# Reshaping a nanobody against a domain of ribonuclease 3

A tryptophan lay on one of the beta strands of this binding site, offering its broad indole ring to an approaching binder. Around it were leucines, phenylalanines, a histidine and several charged side chains. The target was the double-stranded RNA-binding domain of ribonuclease 3 from Chlamydia trachomatis serovar A, and the binder was a 126-residue nanobody.

Target sequence: NPKNRLQQFTQQTLKVLPSYKALPWKSEDGSPGYHVQVFVNGDLWGEGFAGSKKEAEKLAAKQALSTHDN

Starting nanobody: QVQLVESGGGLVQAGGSLRLSCAASGRTSSIKGMGWFRQAQGKEREFVATIKLSDGKTYYTNSVKGRFTISRDDATNTVYLQMNSLKPEDTAIYYCAARQSPYFYYPESEEYYNYWGQGTQVTVSS

The two are predicted to dock like this:
């Protein structure tokens, strides 16, 4: 679970928790979806786009991990 | 981690001009767009203009097109709002705002802006 992995990483390395912000977004076919951003210490670490908030959060966390040490 | 400081506000007669400046400091490499919002007394804050820093593309609310121009100086991390042909309806507190996402969906949505200045008052008298 990338959200759990990100939380463990930021707590161990930076002593902070990630913060998630969900924004409305439409996919290419016009269907409603979510754009989620994850912040660590106020910095944008990752973003994800999906049809559900939960899936977008997972994608944002996955990107955050891949760009900040993994 | 980014600080935004506006300047250039003031009192001006209708038909006049003002140039607002917004200087960014701190971790400015994280900023992907900078722009301006305004809030008139008793109203919700509204989008004015923004510039995408990667390619210089600009976006304006309809009521200011042709009168306001947003520009940037990459060397000083500063954006400007040149406001010409000012009207009393332009009276507001003008806020500089910055966004971190390289995805420029909804350039006018204030929810995409993560850093905000303290605002500068622009008053246009008739």
């Amino acid at each position: 679970n990338p959200k759990n992995r990100l939380q463990q990483f930021t707590q161990q390395t930076l002593k902070v928790l990630p913060s998630y912000k969900a924004l409305p977004w439409k996919s290419e076919d016009g269907s409603p979806g979510y754009h989620v951003q994850v912040f660590v210490n106020g910095d944008l670490w990752g973003e994800g786009f999906a049809g559900s908030k939960k899936e977008a959060e997972k994608l944002a966390a996955k990107q955050a991990l891949s760009t900040h040490d993994n | 981690q980014v600080q935004l400081v506006e300047s250039g506000g003031g009192l001006v007669q209708a038909g006049g001009s003002l140039r607002l400046s917004c200087a960014a400091s701190g971790r400015t490499s994280s900023i992907k767009g900078m722009g301006w919002f305004r809030q008139a007394q008793g109203k919700e804050r509204e989008f004015v203009a923004t510039i995408k820093l990667s390619d210089g593309k600009t976006y304006y609310t309809n009521s200011v097109k042709g009168r306001f121009t947003i520009s940037r100086d990459d060397a000083t991390n500063t954006v400007y709002l040149q406001m010409n042909s000012l009207k009393p309806e332009d009276t507001a507190i003008y806020y500089c705002a910055a966004r971190q996402s390289p995805y420029f969906y909804y350039p006018e949505s204030e929810e995409y802006y993560n850093y905000w200045g303290q605002g500068t008052q622009v008053t246009v008298s008739s």

Residues are numbered sequentially along each chain, without an antibody numbering scheme. All structures, and all verdicts on whether binding rose, fell or held steady, came from computation rather than measurement.

The nanobody made most of its contacts through its CDR3 loop, where every mutation below lay. Each mutant was compared with the parent sequence, meaning the best design up to that point.

## Tyrosine 103 to methionine

The binder's Tyr103 rested against the target's Glu47 and Phe49. With methionine in its place, predicted binding was about the same, and the parent sequence was kept. Met103 retained only the Phe49 contact, and the binder's Tyr105 slipped off the target's Trp25. A flexible hydrophobic chain apparently served about as well as a ring here.

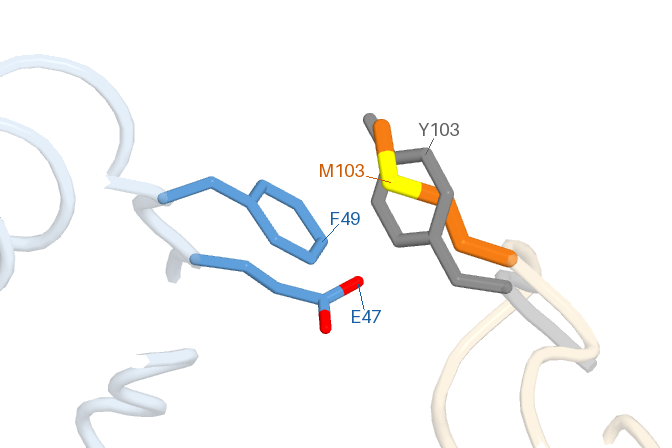
Tyrosine 103 to methionine beside Glu47 and Phe49, with the old side chain in gray, the new one in orange and the target's residues in blue. The close-ups each come from a single predicted structure, whose polar contacts are dashed; the discussion ignores those that don't recur across predictions.

## Glutamine 100 to arginine

The binder's Gln100 hydrogen-bonded to the target's backbone at Gly42 and Leu44 and lay against Asp43 and Leu44. The arginine mutant was expected to be a weaker binder and was dropped. It could not be placed reliably on the target. Arginine can donate hydrogen bonds, but it may have been too long to reproduce those of the amide.

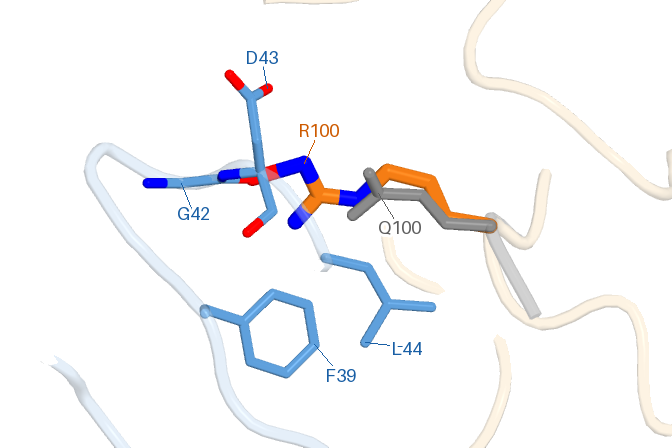
Glutamine 100 to arginine, with the target's Phe39, Gly42, Asp43 and Leu44.

## Asparagine 114 to glycine and tyrosine 115 to lysine

The binder's Asn114 leaned on the target's Phe39, while Tyr115 hydrogen-bonded to the backbone of Gly42. Changing both left the score essentially level, so the parent sequence stayed. Gly114 made no lasting contact and Lys115 only grazed Gly42, suggesting that neither original contact was essential.

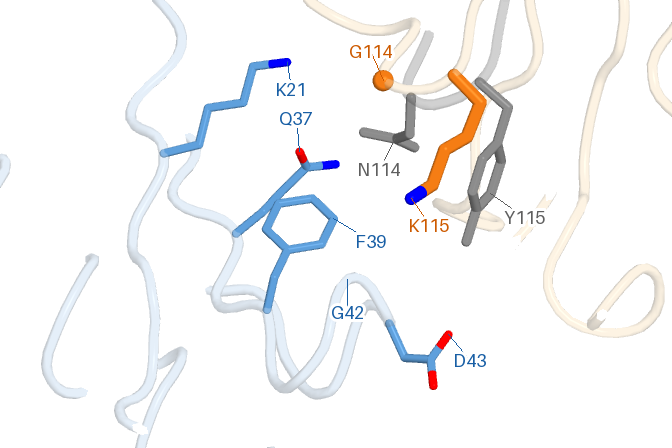
Asparagine 114 to glycine and tyrosine 115 to lysine, with the target's Lys21, Gln37, Phe39, Gly42 and Asp43.

## Arginine 99 to lysine and asparagine 114 to aspartate

The binder's Arg99 had no persistent contact with the target, and Asn114 sat against Phe39. This double mutant was far superior by the score and became the parent sequence.

Lys99 still made no regular contact, and Asp114 merely brushed Phe39. Elsewhere, the binder's Tyr106 settled onto the target's Trp25 and hydrogen-bonded to the backbone of Lys26, while Tyr115 lost its bond to Gly42. The pair may have favored a different seating of the loop, but neither mutation could be credited alone.

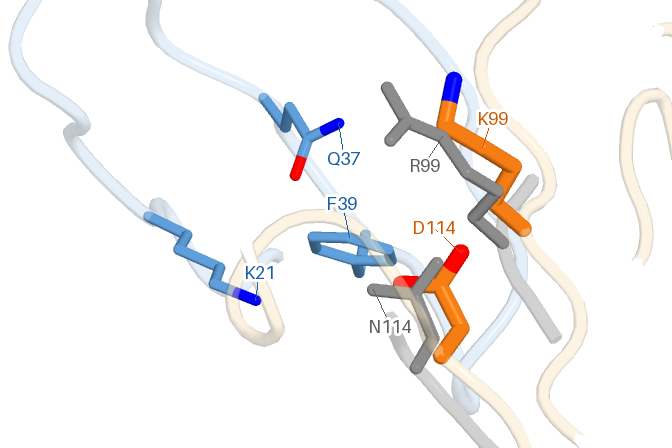
Arginine 99 to lysine and asparagine 114 to aspartate, with the target's Lys21, Gln37 and Phe39.

## Serine 101 to tyrosine and tyrosine 112 to glycine

The binder's Ser101 hydrogen-bonded to the target's Glu47. Tyr112 lay against Leu23 and His35 and also hydrogen-bonded to that histidine. Together, the mutations were predicted to impair binding severely, and they were discarded. No dependable binding arrangement emerged. Crowding at 101, the missing side chain at 112, or both could have been responsible.

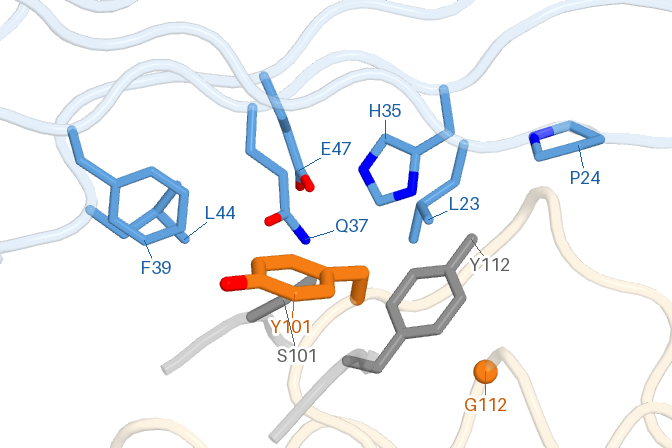
Serine 101 to tyrosine and tyrosine 112 to glycine, with the target's Leu23, Pro24, His35, Gln37, Phe39, Leu44 and Glu47.

## Glutamine 100 to tyrosine

The binder's Gln100 still held the target's backbone at Gly42 and Leu44. With tyrosine there, the nanobody was much less likely to bind, by the model, and the parent sequence was retained. The mutant's position on the target was uncertain. A bulky, rigid ring probably could not fit where the slender amide had made its bonds.

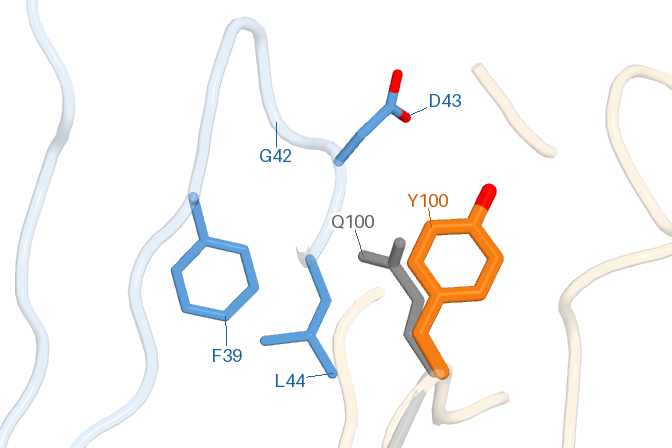
Glutamine 100 to tyrosine, laid onto the parent's pose, with the target's Phe39, Gly42, Asp43 and Leu44.

## Tyrosine 115 to glutamate

By now the binder's Tyr115 only skimmed the target's Gly42 and Asp43. Predicted binding was much weaker with glutamate, which was rejected. Glu115 found no stable contact, and the binder's Gln1 lost its hydrogen bond to the backbone of the target's Asn41. Since lysine had been tolerated here in a double mutant, repulsion from Asp43 was a likelier cause than loss of the ring.

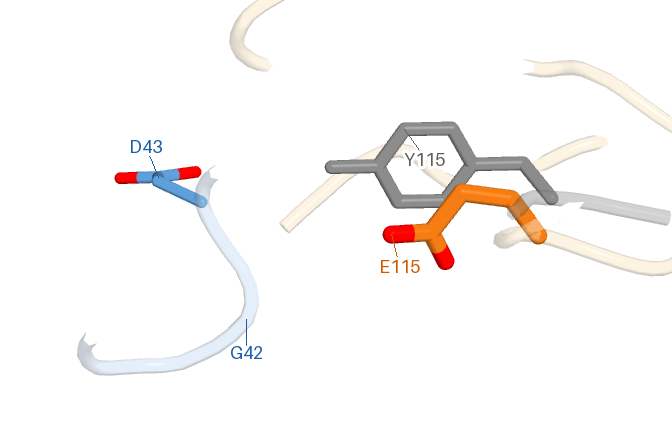
Tyrosine 115 to glutamate, with the target's Gly42 and Asp43.

## Tyrosine 103 to phenylalanine

This mutation removed the hydroxyl from the binder's Tyr103, which lay against the target's Glu47 and Phe49. It was predicted to leave binding about unchanged and was not adopted. Phe103 kept both contacts. As with methionine, the result suggested that nonpolar surface mattered more here than the hydroxyl.

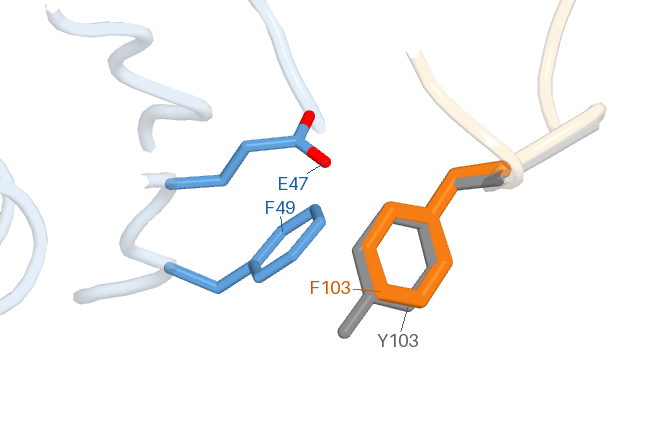
Tyrosine 103 to phenylalanine, with the target's Glu47 and Phe49.

## Tyrosine 106 to tryptophan

The binder's Tyr106 rested on the target's Trp25 and hydrogen-bonded to the backbone of Lys26. The tryptophan mutant was inferior by the score and was set aside. Trp106 made only glancing contact with Pro24, Trp25 and Lys26. The larger ring presumably seated less well, and it had no hydroxyl to offer the backbone.

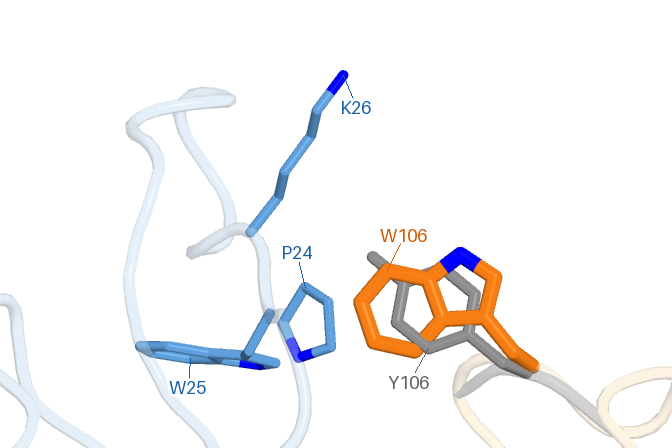
Tyrosine 106 to tryptophan, with the target's Pro24, Trp25 and Lys26.

## Proline 102 to lysine

The binder's Pro102 made only faint contact with the target's Glu47. Lysine was predicted to improve binding, and this mutant became the parent sequence. Lys102 was just as lightly engaged, and Gln1 lost its bond to the target's Asn41, so the contacts did not explain the gain. Longer-range attraction to Glu47 or a freer loop backbone may have contributed.

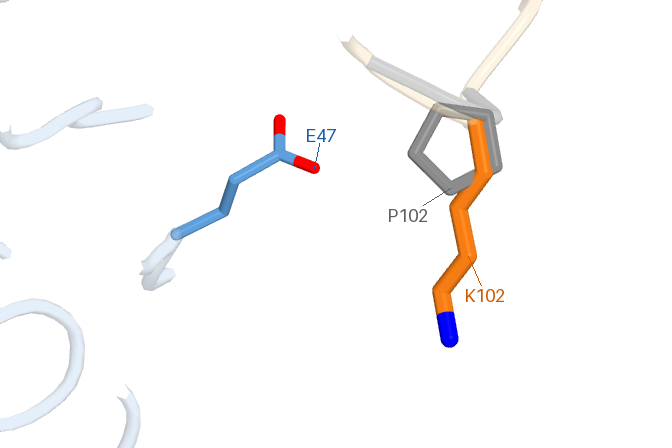
Proline 102 to lysine, with the target's Glu47.

## Tyrosine 112 to arginine

The binder's Tyr112 touched the target's Leu23 and His35, with a hydrogen bond to the latter. The arginine mutant was expected to be a stronger binder and took over as the parent sequence.

Arg112 kept the Leu23 contact and the His35 bond, and added a hydrogen bond to the backbone of Pro24. Gln1 also regained its bond to Asn41. Arginine likely suited this spot because its hydrocarbon stem could lie along the leucine while its tip reached two polar partners.

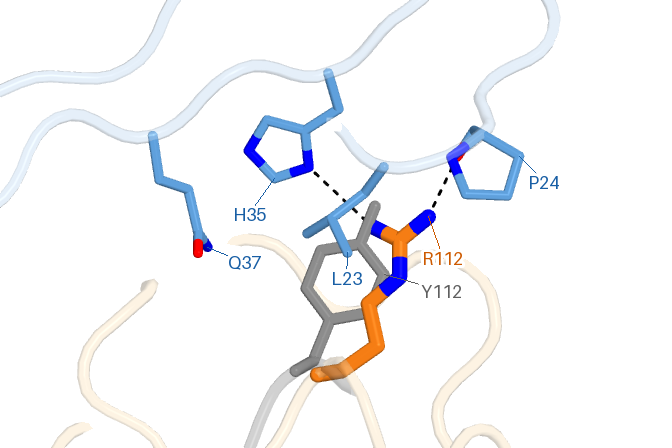
Tyrosine 112 to arginine, with the target's Leu23, Pro24, His35 and Gln37.

## Arginine 112 to leucine

The binder's new Arg112 linked the target's Leu23, Pro24 and His35. Leucine made binding far less likely, by the model, so arginine stayed. Leu112 still touched Leu23 but formed neither hydrogen bond, and the binder's Tyr103 lost a contact it had acquired with His35. Hydrophobic contact alone appeared insufficient at 112.

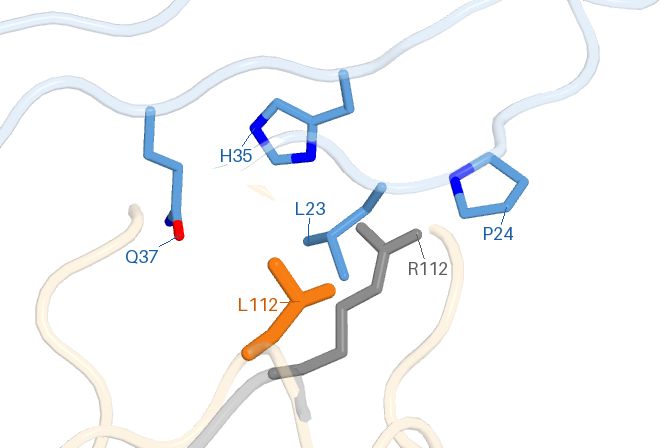
Arginine 112 to leucine, with the target's Leu23, Pro24, His35 and Gln37.

## Tyrosine 105 to leucine and glutamate 111 to tyrosine

The binder's Tyr105 spanned the target's Trp25 and Phe49. Glu111 lay against Leu23 and hydrogen-bonded through its own backbone to Lys21. Predicted binding was weaker for the double mutant, which was not kept.

Leu105 reached only Phe49, and Tyr111 preserved the backbone bond but left Leu23. Gln100 recovered a contact with the target's Asp43. Either lost contact could have mattered, as could the removal of a negative charge near Lys21.

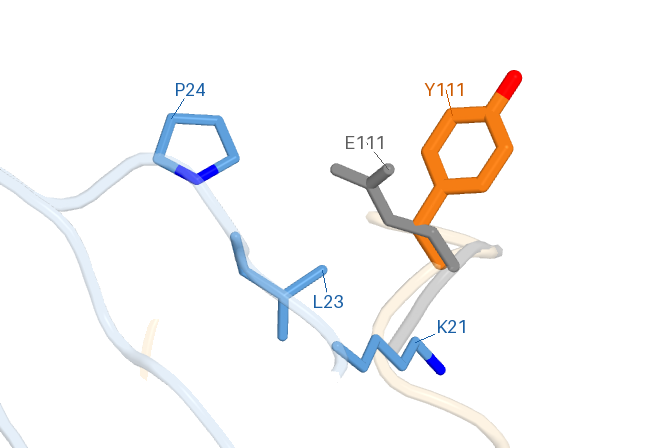
Glutamate 111 to tyrosine, with the target's Lys21, Leu23 and Pro24.

## Glutamine 100 to tryptophan and arginine 112 to isoleucine

The binder's Gln100 hydrogen-bonded to the target's backbone at Gly42 and Leu44, and Arg112 to Pro24 and His35. Replacing both gave a mutant that was far inferior by the score, and it was dropped. The model found no convincing placement for it. Both changes resembled earlier unfavorable ones, but their separate effects could not be resolved.

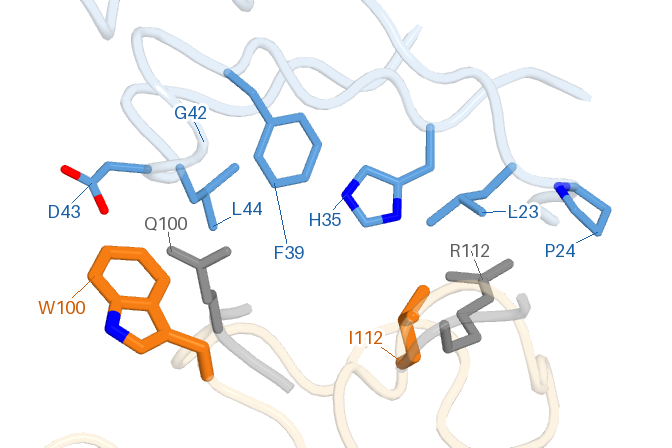
Glutamine 100 to tryptophan and arginine 112 to isoleucine, with the target's Leu23, Pro24, His35, Phe39, Gly42, Asp43 and Leu44.

## Arginine 112 to threonine

The binder's Arg112 ran along the target's Leu23 to its two hydrogen-bond partners. Threonine was predicted to impair binding, and the parent sequence stood.

Thr112 scarcely reached Lys21 and Leu23. The binder also lost the contacts of Gln1 with Asn41, Tyr103 with His35 and Asp114 with Phe39, though Tyr106 regained a bond to the Lys26 backbone that had lapsed. Threonine was probably too short for this position. The contacts did not explain why it cost less than leucine.

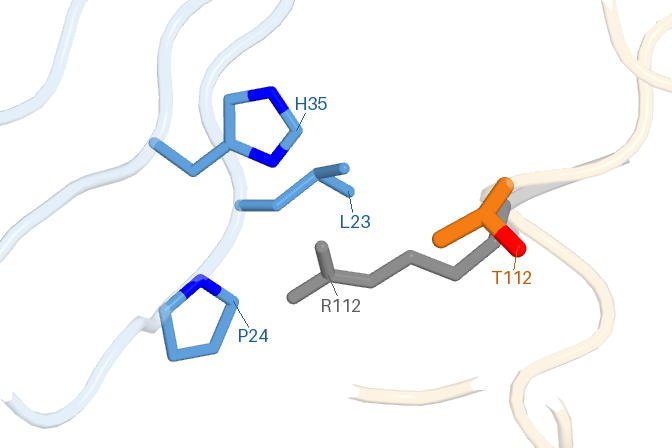
Arginine 112 to threonine, with the target's Leu23, Pro24 and His35.

## Glutamine 100 to proline

The binder's Gln100 lay on the target's Leu44 and bonded to the backbone there and at Gly42. The proline mutant was expected to be a much weaker binder and was rejected. Pro100 nestled against Phe39 and Leu44 but made neither hydrogen bond. Loss of the well-placed amide offered a common explanation for every replacement at 100, though proline may also have strained the loop.

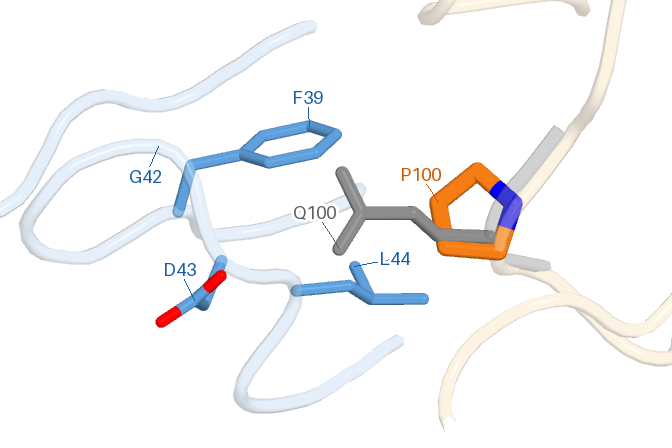
Glutamine 100 to proline, with the target's Phe39, Gly42, Asp43 and Leu44.

## The final design

The best design carried four mutations: arginine 99 to lysine, proline 102 to lysine, tyrosine 112 to arginine and asparagine 114 to aspartate. Its predicted binding was far stronger than that of the starting nanobody, and its interface was modelled with confidence.

Final nanobody: QVQLVESGGGLVQAGGSLRLSCAASGRTSSIKGMGWFRQAQGKEREFVATIKLSDGKTYYTNSVKGRFTISRDDATNTVYLQMNSLKPEDTAIYYCAAKQSKYFYYPESEERYDYWGQGTQVTVSS

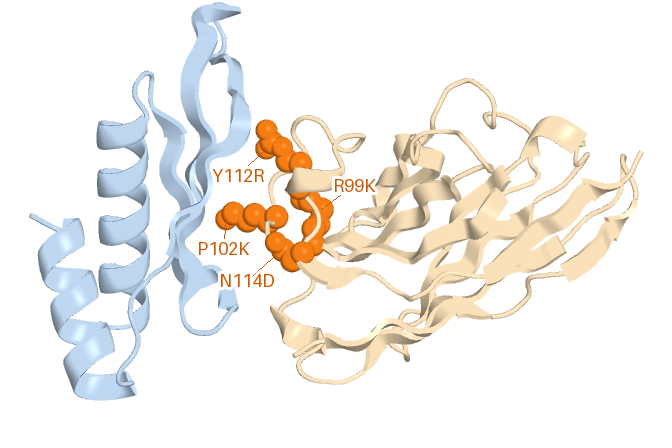
The whole final complex, with the target in pale blue, the binder in pale orange and the side chains that differ from the start as orange spheres.

## What this target wants from a binder

The predictions favored two precisely placed polar side chains on the binder. Glutamine at 100 bonded to the target's backbone at Gly42 and Leu44, and every replacement tried fared worse. Position 112 called for a long side chain that could lie on Leu23 and hydrogen-bond to His35, with arginine best and also reaching the Pro24 backbone.

The target's aromatic residues were covered by the binder's Tyr103 and Tyr105. Phenylalanine or methionine served equally at 103, while Tyr105 touched both Trp25 and Phe49. The binder's Ser101 and Glu111 added hydrogen bonds to Glu47 and Lys21. Outside CDR3, its Arg27 formed a salt bridge with Asp43 and its Gln1 bonded to Asn41. None of these last five positions was tested alone.

The model also preferred lysine at 102 and the pairing of Lys99 with Asp114, despite their limited contact with the target. It argued against bulky residues or proline at 100, short or purely hydrophobic side chains at 112, tryptophan at 106, and a negative charge at 115 beside the target's Asp43.